# Side-chain substitutions in a minibinder against a Nocardioides protein

The target was an HNH endonuclease signature motif containing protein from Nocardioides.

Target sequence: MRVTKVIDLNQPVSVDRYEVGARMALRATLREPTCVFPWCSRPARQCDKDHCTPYAEGGGTCDHNLAPLCRRHHRLKTHTAWTYERLPLDIGWRWTDPHGMRYLRDHHGTRPLSMTTFPERPPLEAA

Starting binder sequence: QRELLEIFSSPEFREYLERNFSKILANSFLDYVEYTKKRAEDEQDIEELWNFFIDLREFHLRNR

Computed backbone of the complex, before any changes:
Amino acid sequence: MRVTKVIDLNQPVSVDRYEVGARMALRATLREPTCVFPWCSRPARQCDKDHCTPYAEGGGTCDHNLAPLCRRHHRLKTHTAWTYERLPLDIGWRWTDPHGMRYLRDHHGTRPLSMTTFPERPPLEAA
Amino acid sequence: QRELLEIFSSPEFREYLERNFSKILANSFLDYVEYTKKRAEDEQDIEELWNFFIDLREFHLRNR
């Protein structure tokens, strides 16, 4: 049994493996108090810690790539085309659902994002 | 609460959504209704669905 000091949250932690250990799980809980899925308020201590960018796609097991998702939303993300990403500067989280709708989740809550906020313009029938 | 799920799952509500919202918004909400029917564990999960609908309606009104 070993006692490990808690590291300053402003100093990022990363490990060279897939598994999220207790230290990184605690840090993720302290950074994000709830599940980061839109409209969800499940406490982060009750959440799985998910790789925002999947490990198989090169996402590290590191503080900035881990987010709390409750079991229900973790399963949703795993089994559907829902995806999400952390926005820079701790602005929040951008979610994309299977139909292309996007949502901002931040410390104020959740709001849908306008399609005109993104450069999505399918060609009007180019022949 | 559970009555809300039944309303959101009804054919009448589907027709309402398809007449009054964009196809993308309607499909996004209806898919989440189905997920909630299968996976909701308590009243909080149903409240989440109501908040989703309210936010989508507000978004639609702001963006036509």

All structures and outcomes described here were computed rather than measured, and may not reflect real binding.

## Tyr32 to Phe

With the starting binder as the baseline, Tyr32 to Phe lowered predicted affinity. This tyrosine, in the binder's third helix, lay against the target's Phe37 and Leu76 and hydrogen-bonded to its His73. Phenylalanine retains the ring but lacks the hydroxyl, suggesting that the hydrogen bond mattered, although the variant could not be placed reliably enough to confirm this. Tyr32 was retained.

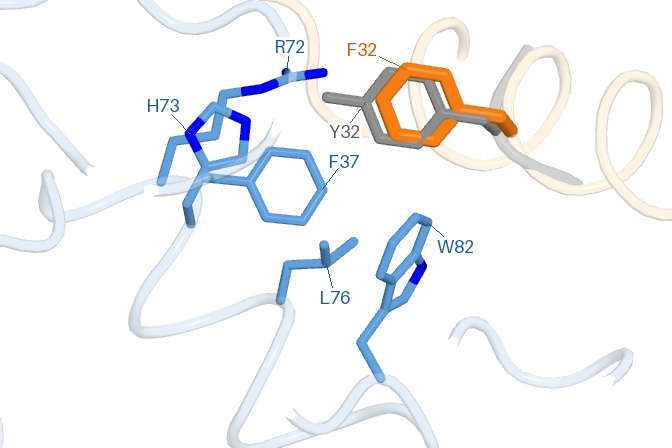
Tyr32 to Phe near target Phe37, His73 and Leu76, with the old side chain gray, the new one orange and target residues blue. Only one of the repeated predictions is pictured each time, with dashes for its possible hydrogen bonds; only those that persist from model to model count as bonds in the text.

## Ser22 to His

In this binder, Ser22 to His boosted predicted binding. The serine, in a loop preceding the third helix, had no consistent contact with the target, whereas the longer histidine reached target Met115. Binder Phe59 also gained contact with Met115, while binder Tyr32 lost touch with target Leu76. Fuller coverage of the hydrophobic methionine plausibly explained the gain. This design became the parent, the sequence on which further substitutions were made.

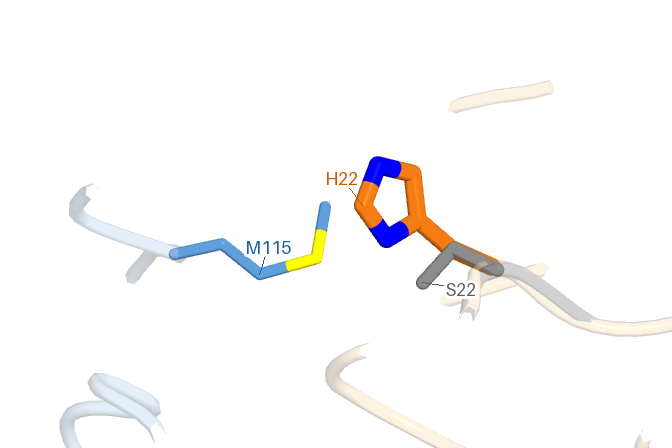
Ser22 to His beside target Met115, with the old binder laid onto the new pose.

## Asp31 to Leu

Introducing Asp31 to Leu decreased the binder's predicted affinity. From the third helix, the aspartate both touched and hydrogen-bonded to target His99. Leucine rested against His99 and the neighbouring Pro98, but its hydrocarbon side chain could form no hydrogen bond. The added nonpolar contact apparently made a poor replacement for a small polar partner, and the substitution was discarded.

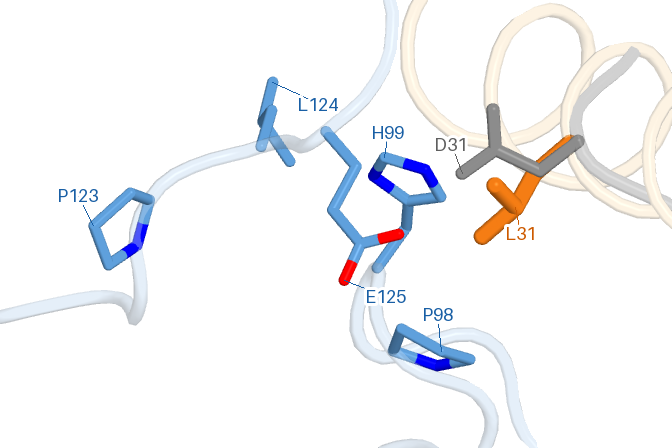
Asp31 to Leu near target Pro98 and His99.

## Leu25 to Ile

The Leu25 to Ile variant was predicted to bind better and became the parent. In the third helix, leucine had touched both Met101 and Met115 of the target, while isoleucine touched only Met115. The contacts therefore did not explain the improvement. Moving the side chain's branch closer to the backbone may have given a more comfortable fit while preserving its hydrophobic character.

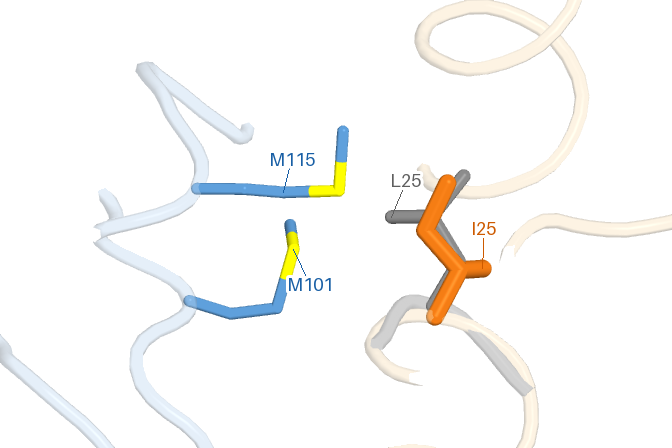
Leu25 to Ile beside target Met101 and Met115.

## Glu41 to Gly

Relative to the parent, Glu41 to Gly kept predicted affinity near baseline. The glutamate, in the loop between the third and fourth helices, formed a salt bridge with target Arg42; glycine only grazed target Arg72. Elsewhere, binder Thr36 gained a hydrogen bond to Arg72 and binder Gln44 met Arg42, while binder Glu48 lost its salt bridge to Arg72. The charge at position 41 seemed dispensable, perhaps because its neighbours could adjust. The parent was kept.

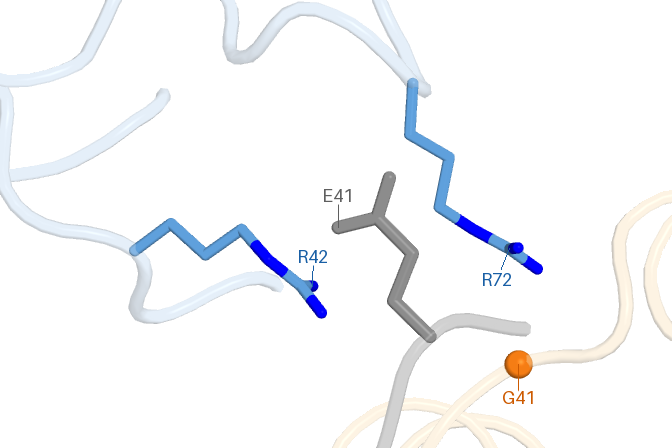
Glu41 to Gly near target Arg42 and Arg72.

## Glu41 to Tyr

In the same parent, Glu41 to Tyr sharply reduced predicted binding and was discarded. The variant had no dependable placement on the target, so its contacts could not be read. Losing the salt bridge to target Arg42 was unlikely to be the whole cause, since glycine had lost it without penalty. A bulky aromatic ring may instead have been difficult to accommodate in this loop.

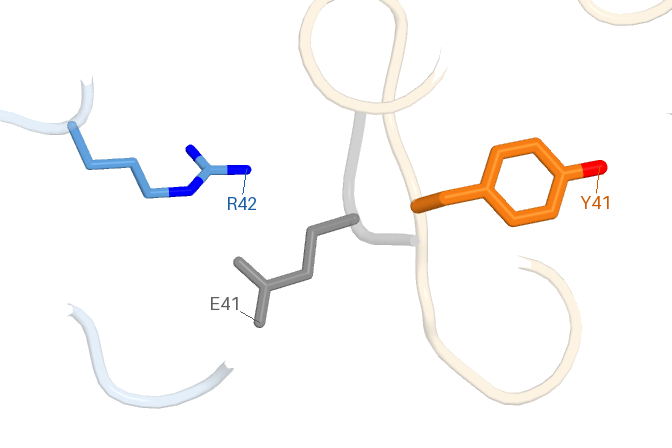
Glu41 to Tyr near target Arg42, with the variant laid onto the parent's pose.

## Phe52 to Met

Introducing Phe52 to Met increased predicted affinity, and the substitution was carried forward. Phenylalanine, in the fourth helix, had lain against target Trp39 and Tyr103, whereas methionine engaged only Trp39. The gain thus came without any new partner. A slender, flexible side chain may have conformed to the tryptophan more easily than a rigid ring, and methionine's sulfur often interacts favorably with aromatic faces.

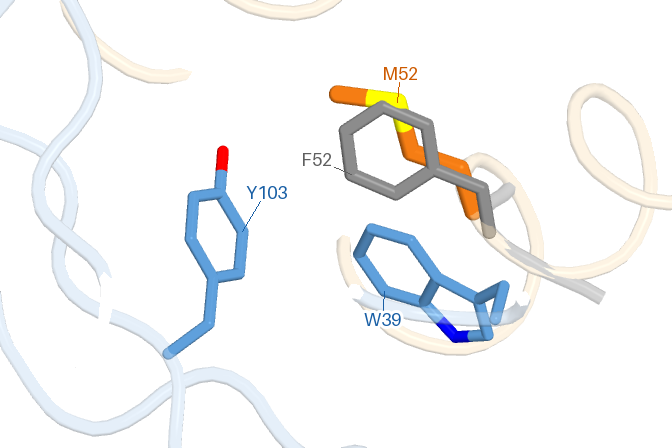
Phe52 to Met beside target Trp39 and Tyr103.

## Tyr35 to Ile

The Tyr35 to Ile variant was predicted to bind worse and was dropped. Extending from the third helix, tyrosine contacted target Arg72 and Leu76 and hydrogen-bonded to the backbone of Arg72. The shorter, nonpolar isoleucine preserved only the Leu76 contact.

Binder Ile24 and Arg39 also lost contact with target His99 and Arg72, respectively. Although binder Tyr32 reached target Trp82 and binder Glu48 hydrogen-bonded to target His73, these additions evidently did not replace the tyrosine's combination of reach, ring and hydroxyl.

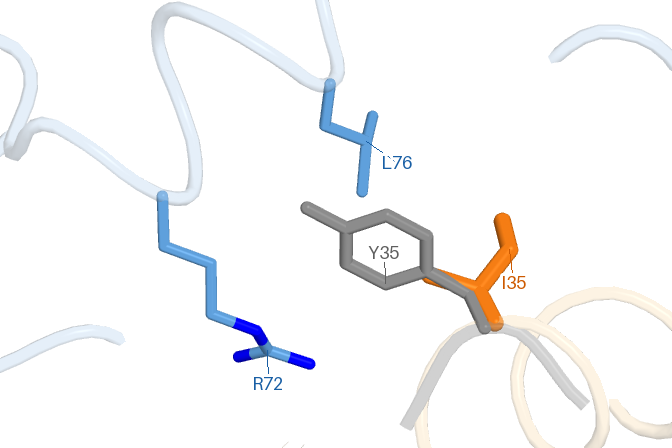
Tyr35 to Ile beside target Arg72 and Leu76.

## Glu43 to Asp

With the parent as the baseline, Glu43 to Asp made little difference to predicted affinity and was not adopted. Neither residue, at the start of the fourth helix, made lasting contact with the target, and the substitution preserved the negative charge. Binder Asp31 lost its hydrogen bond to target His99 without evident cost, so that bond alone may not explain the earlier penalty for leucine at position 31.

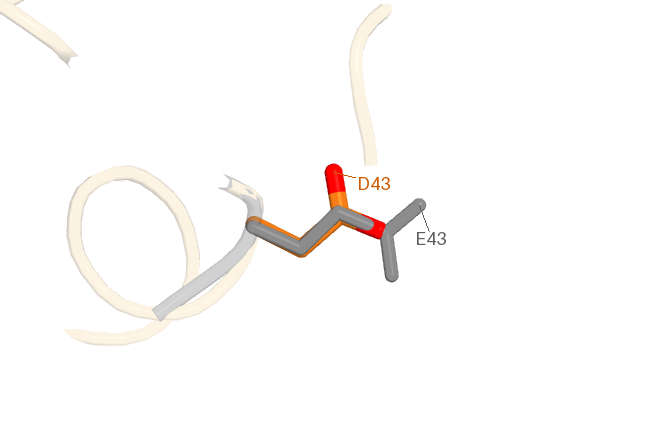
Glu43 to Asp, with no target residue close enough to be drawn.

## Asp55 to Ile

In this binder, Asp55 to Ile greatly reduced predicted binding. The aspartate, in the fourth helix, sat against target Trp39 and Pro112 and hydrogen-bonded to Trp39, whose ring NH is a natural donor for a carboxylate. Isoleucine retained only Pro112. Binder Leu56 also lost its contact with that proline, while binder Tyr32 gained a hydrogen bond to target Arg72. Despite its largely nonpolar partners, this position appeared to need a hydrogen-bond acceptor, and Asp55 stayed.

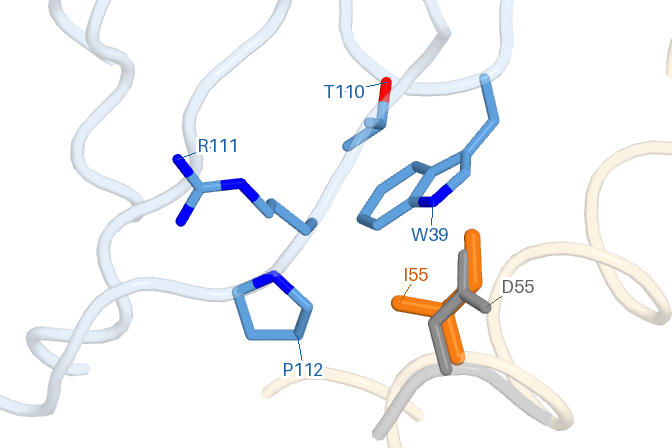
Asp55 to Ile near target Trp39 and Pro112.

## Ile24 to Phe

Introducing Ile24 to Phe decreased predicted affinity. Isoleucine, early in the third helix, spanned target His99, Met101 and Met115, but the larger phenylalanine touched only Met115. Binder Ile25 picked up Met101, and binder Gln44 and Glu48 gained hydrogen bonds to target Arg42 and His73, respectively, without making up the loss. The compact, branched side chain probably fitted this patch better than a flat ring, and it was retained.

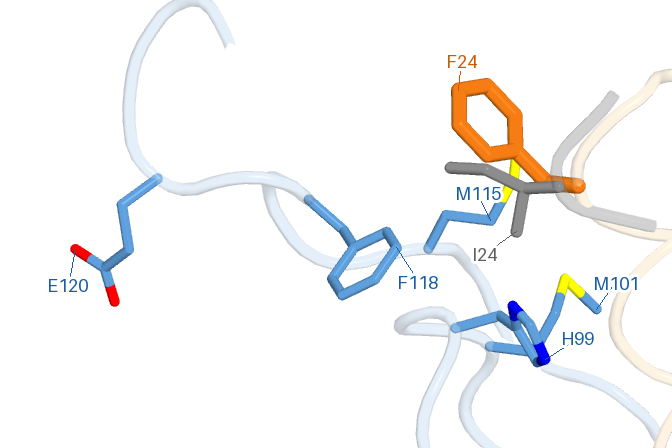
Ile24 to Phe near target His99, Met101 and Met115.

## Met52 to Leu

The Met52 to Leu variant was predicted to bind far worse and was dropped. Leucine kept the contact with target Trp39 and restored the one with Tyr103, but binder Ile24 lost target His99 and binder Arg39 lost target Arg72. Both phenylalanine and leucine thus reached Tyr103, and both fared worse than methionine. Side chains that widen near the backbone may have seated the binder less well here, although the contacts did not account for the size of the loss.

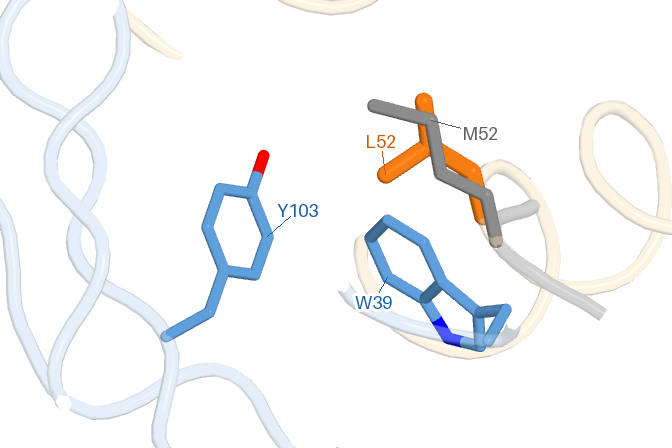
Met52 to Leu beside target Trp39 and Tyr103.

## Asp31 to Ser

Measured against the parent's prediction, Asp31 to Ser kept expected affinity near baseline. Like aspartate, serine touched target His99 and hydrogen-bonded to it, so a negative charge appeared unnecessary. Taken with the leucine result, this suggested that a small polar side chain suited the position better than a larger hydrophobic one. The parent remained unchanged.

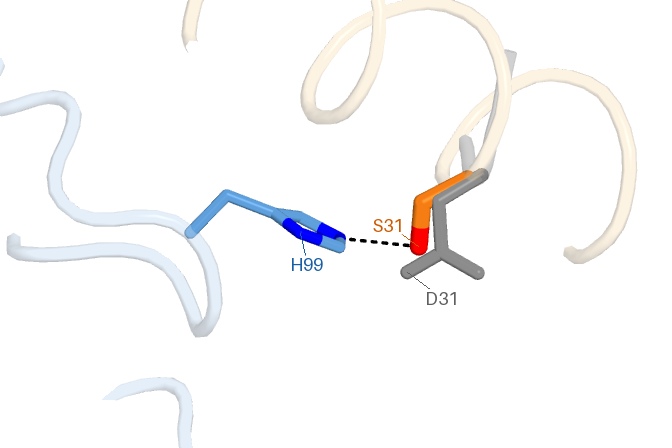
Asp31 to Ser beside target His99.

## Glu48 to Tyr

In this binder, Glu48 to Tyr reduced predicted binding. The glutamate, in the fourth helix, lay against target Trp39 and Cys40 and formed a salt bridge with target Arg72. Tyrosine kept the Trp39 and Cys40 contacts, reached target His73 and hydrogen-bonded to the backbone of target Ser41, but could not form the salt bridge. Binder Gln44 gained a hydrogen bond to target Arg42, while binder Arg39 lost contact with Arg72.

An acid seemed preferable beside this arginine, and Glu48 was kept. Because the same salt bridge had disappeared harmlessly in the Glu41 to Gly design, the ring's bulk may also have contributed.

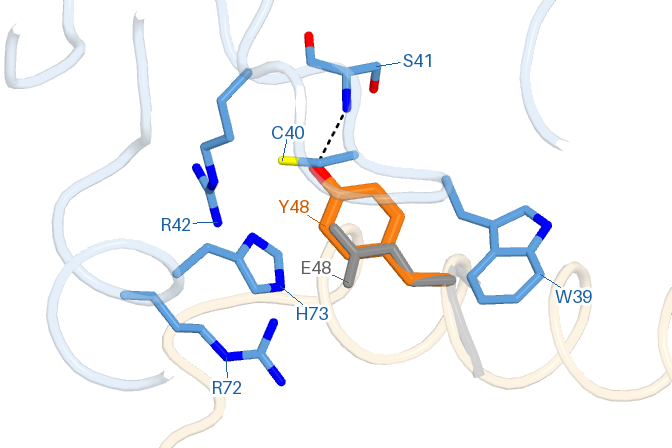
Glu48 to Tyr near target Trp39, Cys40, Ser41, Arg72 and His73.

## Asn27 to Asp

Introducing Asn27 to Asp left predicted affinity essentially unchanged. Both side chains rested against target His99 from the third helix. They are nearly identical in shape, and the added charge formed no new interaction, suggesting that this contact depended little on charge. The substitution was not carried forward.

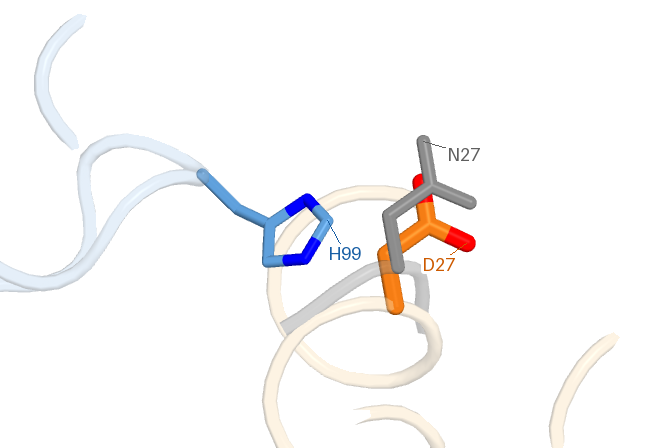
Asn27 to Asp beside target His99.

## Ala40 to Phe

The Ala40 to Phe variant showed neither gain nor loss in predicted binding. In the loop after the third helix, neither residue engaged the target consistently. Target Arg72 gained hydrogen bonds from binder Tyr32, Thr36 and the backbone of Arg39, but lost its packing against Arg39, and the bond between binder Asp31 and target His99 disappeared. These shifts apparently balanced out, and Ala40 stayed.

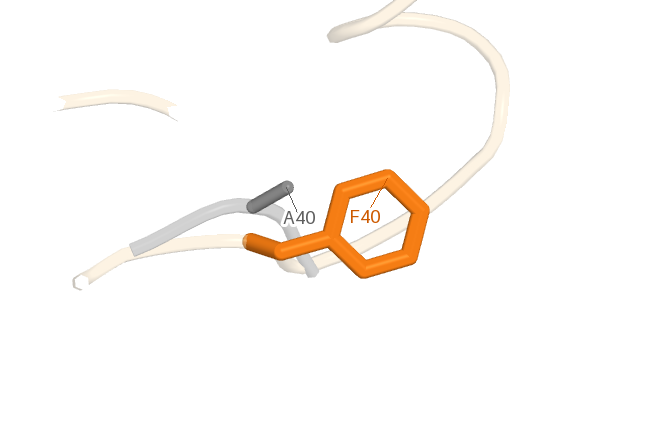
Ala40 to Phe, with no target residue close enough to be drawn.

## Arg39 to Tyr

With the parent as the baseline, Arg39 to Tyr held predicted affinity at about the same level. The arginine, at the end of the third helix, lay against target Arg72 and near the like-charged target Arg75. Tyrosine preserved the contact and removed the charge, and binder Tyr35 gained a hydrogen bond to the backbone of target Leu76. Any repulsion had presumably been mild, and the substitution was not adopted.

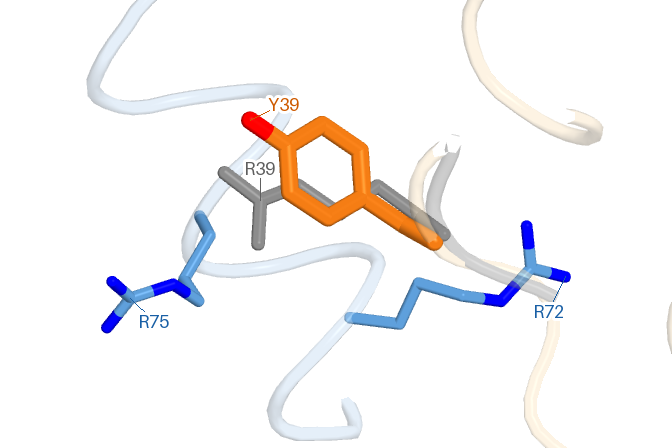
Arg39 to Tyr near target Arg72 and Arg75.

## Phe59 to Met

In this binder, Phe59 to Met strongly reduced predicted binding. From the fourth helix, phenylalanine covered target Met101 and the strand running through Pro112, Leu113, Ser114 and Met115. Methionine lost Leu113 and Ser114, and a new contact between binder Ile25 and Met101 did not compensate. The substitution that had helped at position 52 was therefore rejected here, probably because this extended surface called for a broad ring.

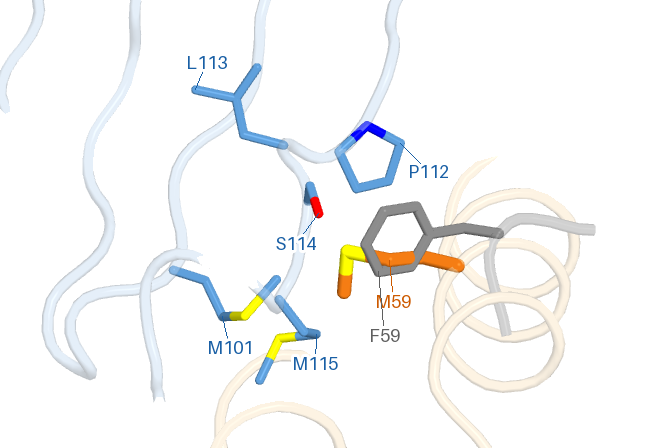
Phe59 to Met beside target Met101, Pro112, Leu113, Ser114 and Met115.

## Asp45 to Tyr

Introducing Asp45 to Tyr greatly decreased predicted affinity. The aspartate, near the start of the fourth helix, formed salt bridges with target Arg42 and Arg72 and nestled against the latter. No trustworthy arrangement of the complex emerged with tyrosine. Removing a charge shared between the arginines and inserting a large ring could each have contributed, and this design could not separate them. Asp45 was retained.

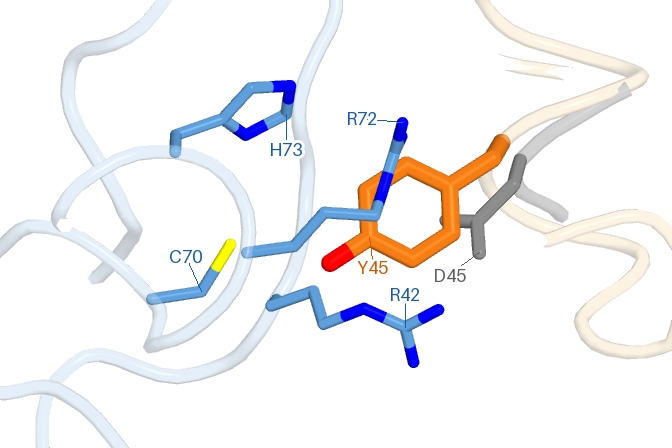
Asp45 to Tyr near target Arg42 and Arg72, with the variant laid onto the parent's pose.

## The resulting design and the target's preferences

The best design combined Ser22 to His, Leu25 to Ile and Phe52 to Met. It was predicted to bind far better than the starting binder, with a confidently modelled interface in which binder Tyr32 again touched target Leu76.

Final binder sequence: QRELLEIFSSPEFREYLERNFHKIIANSFLDYVEYTKKRAEDEQDIEELWNMFIDLREFHLRNR

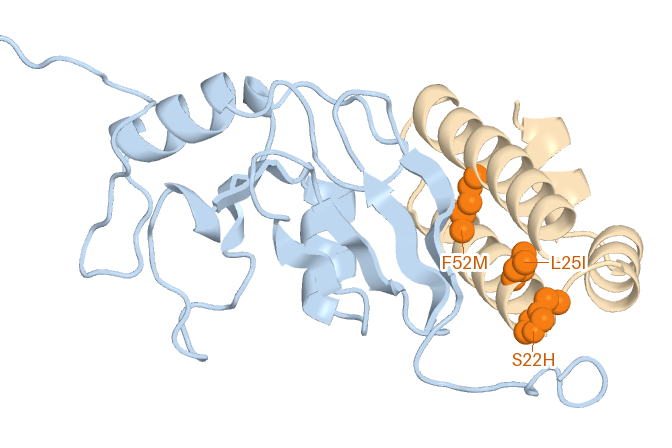
The final complex, with the target pale blue, the binder pale orange and side chains that differ from the start shown as orange spheres.

The predictions favored close coverage of the target's Met101 and Pro112 to Met115 surface, using a broad aromatic ring at binder position 59, isoleucines at 24 and 25, and histidine at 22. Against target Trp39, they favored flexible methionine at 52 and a hydrogen-bonding aspartate at 55. Tyrosines at 32 and 35 supplied both packing and hydrogen bonds around target Arg72, His73 and Leu76. Acids at 45 and 48 complemented the target's arginines, and a small polar residue at 31 suited target His99.

Binder positions 27, 39, 40 and 43 tolerated the substitutions tried, without predicted benefit. The predictions argued against tyrosine at 41, 45 or 48, phenylalanine at 24 or 32, leucine at 31 or 52, isoleucine at 35 or 55, and methionine at 59. Overall, they favored refining the shape of hydrophobic contacts while preserving the polar groups at 32, 35, 45, 48 and 55.